Antibody variants against a molybdopterin synthase sulfur carrier subunit

The starting design is an antibody Fv whose loops rest on strands and adjoining loops of the molybdopterin synthase sulfur carrier subunit from Verrucomicrobiae. All structures and binding effects here come from computed models of the complex, not from measurement.

Target sequence: MTVRVLFFSVLRDITGCDQTDLSCAPDATLGTLLQQLQDRWPALRDWDPSLLLAIDCDYAQRDAPLHPGCEVAIMPPVQGG

Starting design: VH: QVQLQESGPGLVKPSETLSLTCTVSGFSIFDHWHHWVRQAPGKGLEWLGVIFAGIDPSYNTPFTSRLTISVDTSKNQFSLKLSSVTAADTAVYYCARTGNSAMKHWGQGTLVTVSS VL: EIVLTQSPDFQSVTPKEKVTITCRASQSVYTKLHWYQQKPDQSPKLLIKHATTLQSGIPSRFSGSGSGTDFTLTINSLEAEDAATYYCQQVQIESATFGQGTKLEIK

This is the structural model for those sequences.
Amino acid sequence: MTVRVLFFSVLRDITGCDQTDLSCAPDATLGTLLQQLQDRWPALRDWDPSLLLAIDCDYAQRDAPLHPGCEVAIMPPVQGG
Amino acid sequence: QVQLQESGPGLVKPSETLSLTCTVSGFSIFDHWHHWVRQAPGKGLEWLGVIFAGIDPSYNTPFTSRLTISVDTSKNQFSLKLSSVTAADTAVYYCARTGNSAMKHWGQGTLVTVSS
Amino acid sequence: EIVLTQSPDFQSVTPKEKVTITCRASQSVYTKLHWYQQKPDQSPKLLIKHATTLQSGIPSRFSGSGSGTDFTLTINSLEAEDAATYYCQQVQIESATFGQGTKLEIK
Repeated sequence: MTVRVLFFSVLRDITGCDQTDLSCAPDATLGTLLQQLQDRWPALRDWDPSLLLAIDCDYAQRDAPLHPGCEVAIMPPVQGG
Repeated sequence: QVQLQESGPGLVKPSETLSLTCTVSGFSIFDHWHHWVRQAPGKGLEWLGVIFAGIDPSYNTPFTSRLTISVDTSKNQFSLKLSSVTAADTAVYYCARTGNSAMKHWGQGTLVTVSS
Repeated sequence: EIVLTQSPDFQSVTPKEKVTITCRASQSVYTKLHWYQQKPDQSPKLLIKHATTLQSGIPSRFSGSGSGTDFTLTINSLEAEDAATYYCQQVQIESATFGQGTKLEIK
């Protein structure tokens, strides 16, 4: 299945892009996707404990399943909020 | 019970800045994407922009030079400022939030008239 | 950038008839297409999310179908209270788009 990953703020400097489309296994979760992203961009591992993650505008946990055409937001921790 | 409520002046003079606030109750604004949508009299719904707390807002393209959306998490509020208004900006303004991609929760809307 | 085009713009309908409203997206939105009802002087009300999922409290005479670019809202036995304007919508994390609306009036 294909999913779209969006990167925000400082994370865009790490990835060099605002977004990317990725092919995932049919049983992929947010956690397995994050691991795939960290393999491609190792610097994302330094952020891992602090990342905020969402699927289609809903805050989500790493065990959340993905679905075809979903958008996954990868966000740095919130400041001052 | 989740509620959103728009507040602000109902009349704005041309060339001035339209300023509205949406107050959210029943949930923290921190955990949801929040939108501004407007509707000119007799016209359809027009999406203006979205904000998630701590992330830069995104705007509908025609509004990128005039529109500012901001959030105040301590007050559970988010706000809209639209600069250099004209009569074309007369509309009912709605705030809304998404849950699971859809806008399930809407404010009741506030009419803003741009007139001298 | 995604344009949603509804058909028809306006329809005068008889109670108990089946009504079909279509929405076409300029590019695939998968199943991320939602339907709203708006009565005069009211906020939009979510009817159906994700093309087919009927929201709690919405009468079962409403149904949605489609995926990709072509979507349909169906009212199987129209009631007088269904006179309203109907909008389709797609939502992305950083954007949203509404169709132009379909107004239903009762004959």

Residues are numbered sequentially along each chain. Heavy-chain Trp33, Phe52 and Ile55 gather around target Met75, heavy-chain Phe30 touches target Val78, and heavy-chain Asn100 and Ser101 hydrogen-bond to the target's Asp56–Asp58 loop. Light-chain Tyr30 lies against target Pro68 and Gly69, and light-chain Ile93 against target Glu71 and Ala73. Salt bridges join light-chain Lys32 to target Asp56 and Glu71, and light-chain Glu94 to target Arg12. Each mutant is made from, and compared with, the best design so far, called the template.

1. What do heavy-chain Gly99Glu and Ala102Val do in CDR-H3? Result: The modelled interface improves greatly, and both edits enter the template. Position 99 only grazes target Asp58 before and after, while position 102 makes no lasting contact, so their own contacts do not explain the gain. Elsewhere, heavy-chain Asp31 reaches target Tyr59, and heavy-chain Ser101 moves a hydrogen bond from the backbone of target Asp56 to that of Cys57. Either edit may act through loop shape.

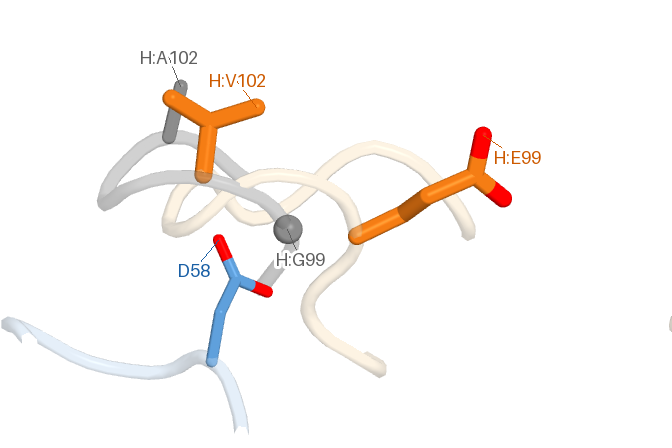
Heavy-chain Gly99Glu and Ala102Val with target Asp58, showing old side chains in gray, new ones in orange and the target in blue. Throughout, dashed lines are the polar contacts of just the one model drawn; the discussion ignores those that don't recur across predictions.

2. How does light-chain Glu94Leu, in CDR-L3, fare? Result: It is predicted to be advantageous and is carried forward. Glutamate touches target Phe8 and pairs with Arg12; leucine gives up the salt bridge and lies against both target Leu6 and Phe8. Covering these nonpolar strand residues probably outweighs the lost charge pair.

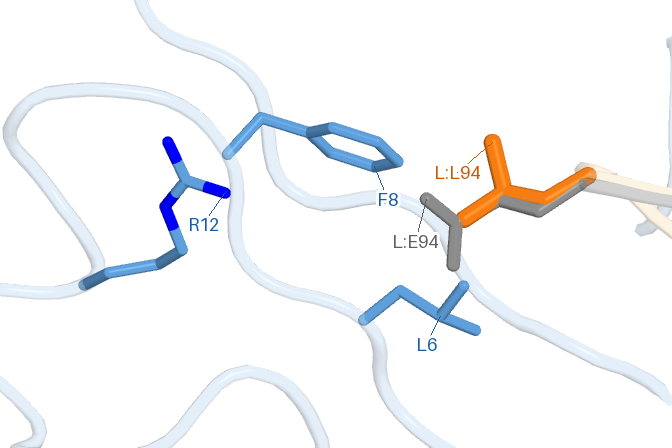
Light-chain Glu94Leu with target Leu6, Phe8 and Arg12.

3. What follows from heavy-chain Asn100Glu with light-chain Tyr30Phe? Result: The modelled interface improves, making this mutant the template. Heavy-chain Asn100 by now only brushes target Asp58, whereas glutamate hydrogen-bonds to it through its own backbone. In CDR-L1, phenylalanine keeps tyrosine's contacts with target Pro68 and Gly69, suggesting that the hydroxyl is dispensable. Neither edit can be credited alone.

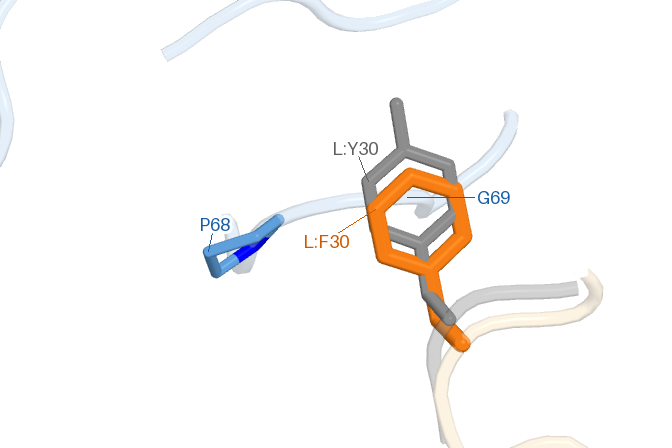
Light-chain Tyr30Phe with target Pro68 and Gly69.

4. What happens with heavy-chain Glu100Arg and light-chain Ile93Met? Result: The pair is predicted to be very damaging, so the template stands. Arginine rests against target Asp58 without the backbone hydrogen bond. Methionine retains target Glu71 and Ala73 but trades Asp56 for Leu6 and Cys57. The lost bond, or a flexible side chain replacing a compact branched one, could be responsible.

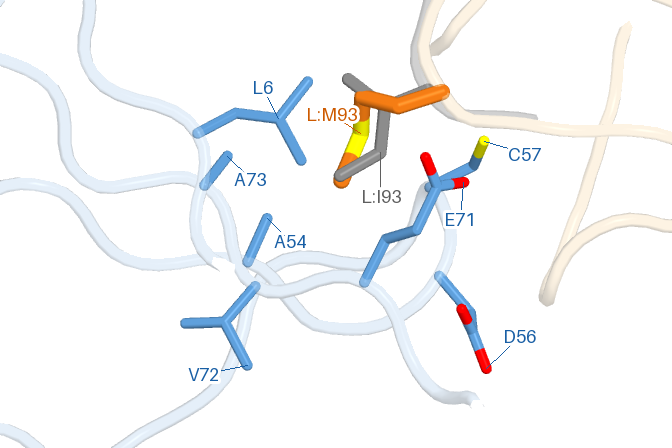
Light-chain Ile93Met with target Leu6, Asp56, Cys57, Glu71 and Ala73.

5. How do heavy-chain Phe52Tyr and light-chain Phe30Tyr compare with the template? Result: The modelled interface deteriorates sharply, and neither is kept. In CDR-H2, the new tyrosine holds target Met75 but loses Phe8, and several heavy-chain contacts with target Tyr59 disappear. The light-chain ring keeps its partners, which hints at the heavy-chain hydroxyl as the cause without isolating it.

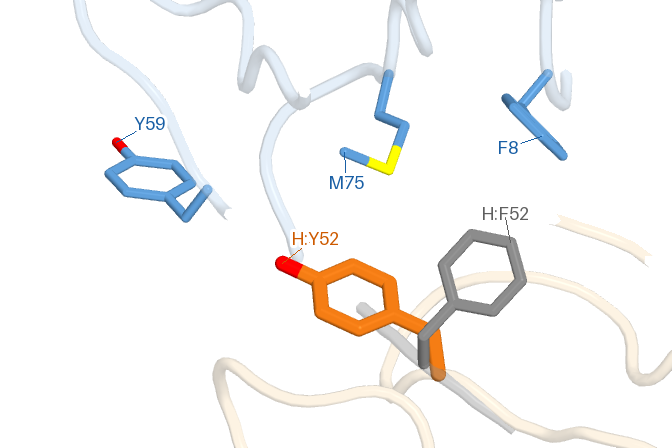
Heavy-chain Phe52Tyr with target Phe8, Tyr59 and Met75.

6. What does heavy-chain Ile55Leu do in CDR-H2? Result: It is predicted to be tolerated, with no clear gain, and the template keeps isoleucine. Leucine still covers target Phe8 and Met75 and adds Val78, which heavy-chain Phe30 releases. This nonpolar patch appears to accept either shape.

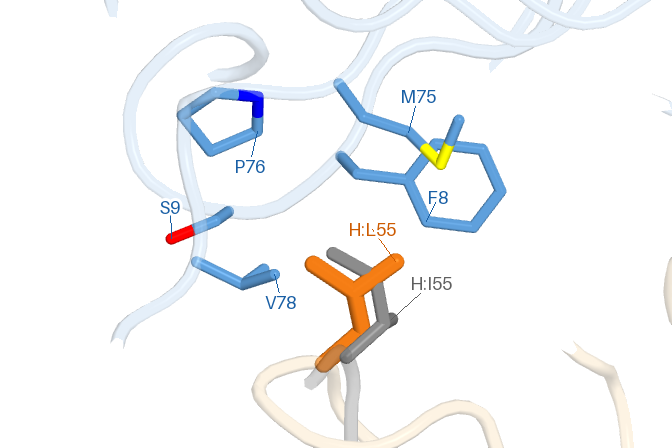
Heavy-chain Ile55Leu with target Phe8, Met75 and Val78.

7. What comes of heavy-chain Glu100Arg with light-chain Lys32Asp? Result: The modelled interface deteriorates greatly, and the mutant is set aside. Arginine preserves the backbone bond to target Asp58 this time. In CDR-L1, lysine's salt bridge to target Asp56 and hydrogen bond to the Gly69 backbone give way to a negative charge beside Asp56. Repulsion is a plausible cause, though arginine may contribute.

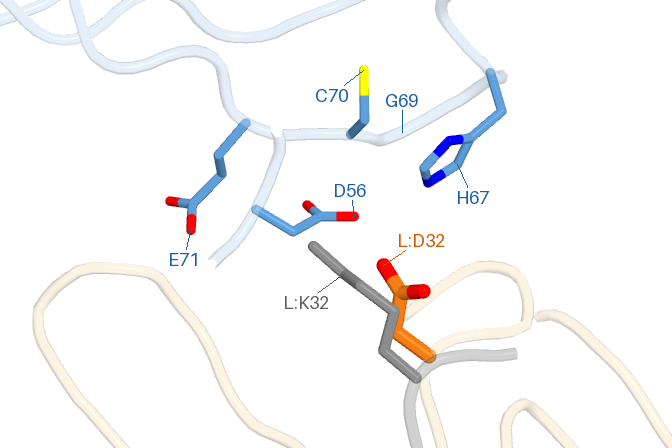
Light-chain Lys32Asp with target Asp56, Gly69 and Glu71.

8. How does heavy-chain Phe30Ser fare alongside light-chain Phe30Tyr? Result: Together they are predicted to be highly damaging and are dropped. In CDR-H1, phenylalanine touches target Val78 and bonds through its backbone to target Tyr59; serine merely skims Tyr59. The light-chain ring again holds its contacts. Lost heavy-chain bulk seems the likelier cause, but the effects are not separated.

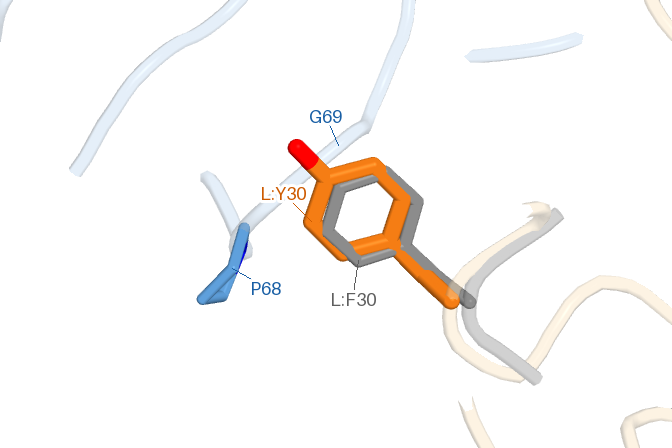
Light-chain Phe30Tyr with target Pro68 and Gly69.

9. What is the effect of heavy-chain Trp33Met in CDR-H1? Result: The modelled interface deteriorates markedly, so tryptophan stays. Its ring spans target Ala54, Cys57 and Tyr59, whereas methionine reaches only Cys57 and the antibody shifts on the target. Nonpolar character alone apparently cannot replace the broad, flat ring.

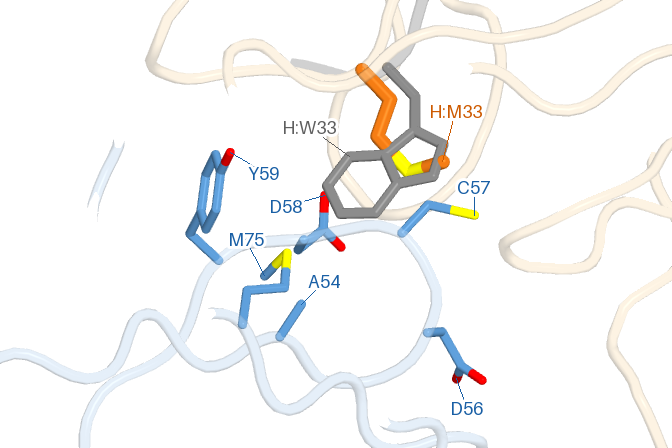
Heavy-chain Trp33Met with target Ala54, Cys57 and Tyr59.

10. What about heavy-chain Trp33Gln? Result: This edit is predicted to be severely damaging and is not adopted. The mutant cannot be placed reliably on the target, leaving its contacts unknown. Glutamine, like methionine, probably lacks the surface to span target Ala54, Cys57 and Tyr59, and it is polar besides.

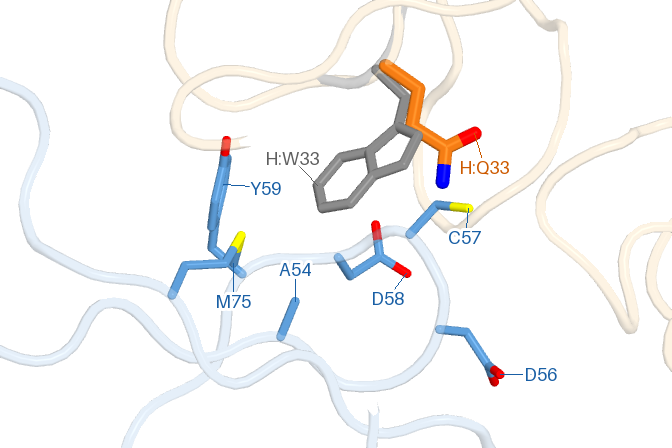
Heavy-chain Trp33Gln laid onto the template's pose, with target Ala54, Cys57 and Tyr59.

11. What does heavy-chain Phe52Tyr do by itself? Result: The modelled interface deteriorates steeply, and the template retains phenylalanine. Tyrosine keeps target Met75 but leaves Phe8, touching and hydrogen-bonding to Tyr59 instead. Heavy-chain Phe30, Trp33 and Ala53 lose contacts with target Tyr59, as in mutant 5. The hydroxyl alone is enough for a large predicted loss, perhaps because it disturbs its neighbours' fit.

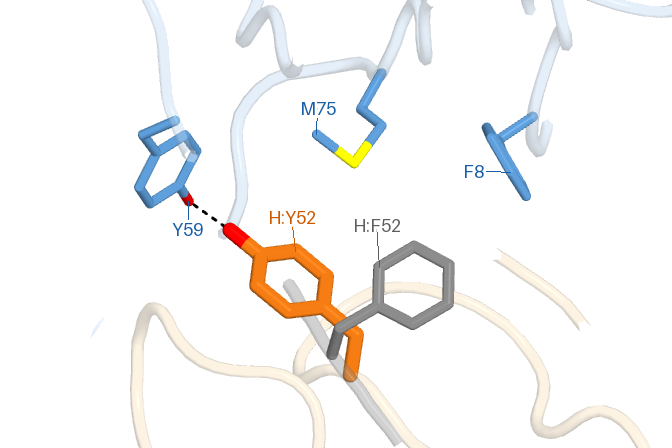
Heavy-chain Phe52Tyr with target Phe8, Tyr59 and Met75.

12. How do heavy-chain Glu100Asp and light-chain Leu94Phe turn out? Result: The combination is predicted to be strongly damaging and is discarded. Aspartate loses the backbone bond to target Asp58, and its shorter side chain puts a negative charge near that acid. Phenylalanine meets target Leu6 and Phe8 just as leucine does. Repulsion may explain the loss, although the bulkier ring could share the blame.

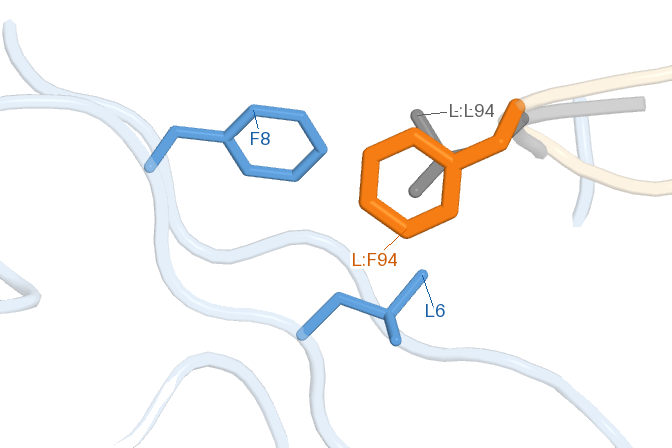
Light-chain Leu94Phe with target Leu6 and Phe8.

13. What follows from light-chain Phe30Ser? Result: The modelled interface deteriorates drastically, leaving the template unchanged. Phenylalanine covers target Pro68 and Gly69, but with serine no dependable arrangement of the complex emerges. Aromatic rings stack well on proline, and both phenylalanine and tyrosine make this contact, so the ring is probably what matters.

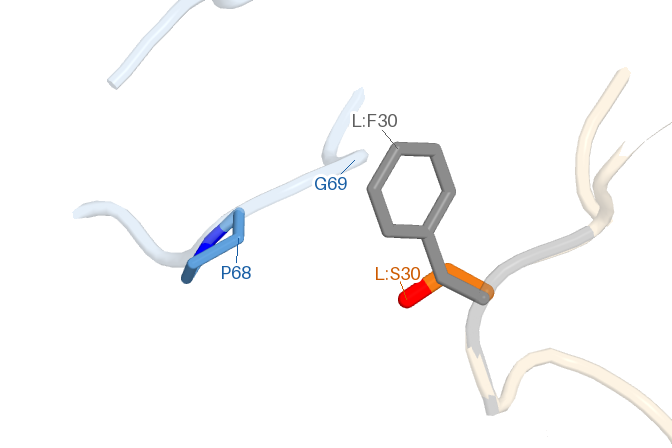
Light-chain Phe30Ser laid onto the template's pose, with target Pro68 and Gly69.

14. What happens with heavy-chain Asp31Arg and light-chain Ile93Leu? Result: These edits are predicted to be very damaging, and neither goes forward. In CDR-H1, arginine leans on target Tyr59, which aspartate hardly reaches, while heavy-chain Phe30 and Ala53 lose contacts there. Leucine, like methionine in mutant 4, exchanges target Asp56 for Leu6 and Cys57. Isoleucine's shape may fit best, but both replacements come with another edit.

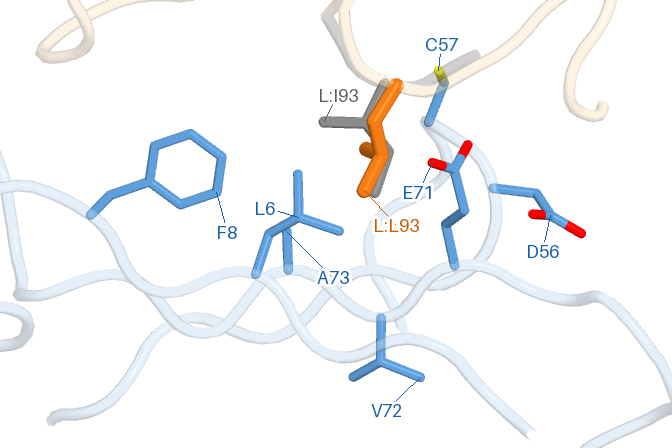
Light-chain Ile93Leu with target Leu6, Asp56, Cys57, Glu71 and Ala73.

15. How does light-chain Gln92Ser fare in CDR-L3? Result: The modelled interface is essentially unchanged, and the template keeps glutamine. Glutamine rests on target Glu71, while serine only brushes Glu71 and Cys57, suggesting that this packing contributes little.

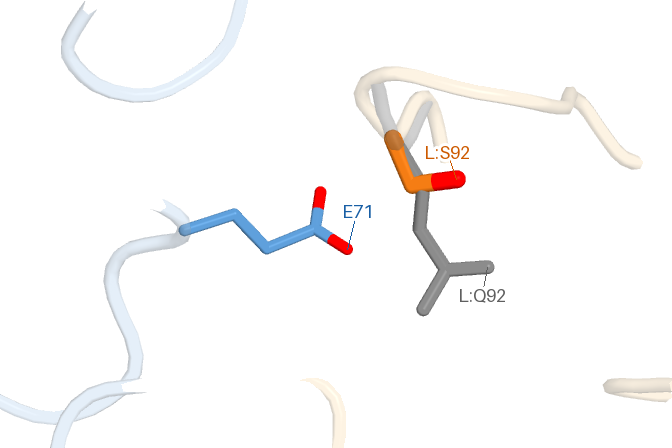
Light-chain Gln92Ser with target Glu71.

The best design overall is mutant 3, carrying heavy-chain Gly99Glu, Asn100Glu and Ala102Val with light-chain Tyr30Phe and Glu94Leu. Its interface is confidently modelled and predicted to be far better than that of the starting design.

Final design: VH: QVQLQESGPGLVKPSETLSLTCTVSGFSIFDHWHHWVRQAPGKGLEWLGVIFAGIDPSYNTPFTSRLTISVDTSKNQFSLKLSSVTAADTAVYYCARTEESVMKHWGQGTLVTVSS VL: EIVLTQSPDFQSVTPKEKVTITCRASQSVFTKLHWYQQKPDQSPKLLIKHATTLQSGIPSRFSGSGSGTDFTLTINSLEAEDAATYYCQQVQILSATFGQGTKLEIK

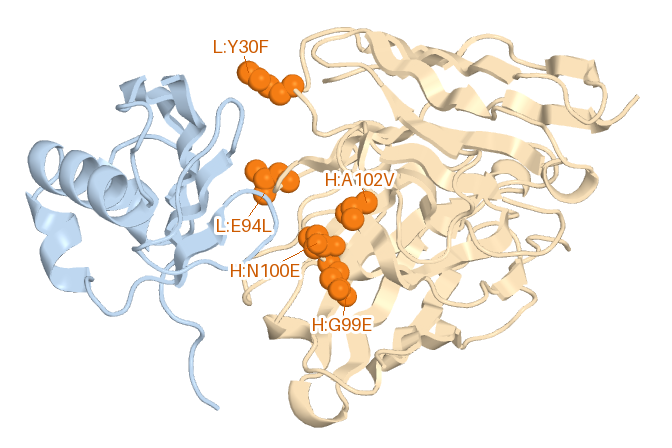
The final complex, with the target pale blue, the antibody pale orange and side chains that differ from the start as orange spheres.

Against this target, the predictions favor aromatic anchors: heavy-chain Trp33 across target Ala54, Cys57 and Tyr59, heavy-chain Phe52 on target Phe8 and Met75, and light-chain Phe30 on target Pro68 and Gly69. They also favor nonpolar light-chain Leu94 over glutamate beside target Leu6 and Phe8. Paired edits give less certain support to positive light-chain Lys32 facing target Asp56, branched light-chain Ile93, bulky heavy-chain Phe30, and a heavy-chain CDR-H3 with Glu99, Glu100 and Val102. There is latitude for leucine at heavy-chain position 55 and serine at light-chain position 92. The models argue against replacing the anchor rings with smaller side chains, adding a hydroxyl to heavy-chain Phe52 and, more tentatively, bringing a negative charge close to target Asp56 or Asp58.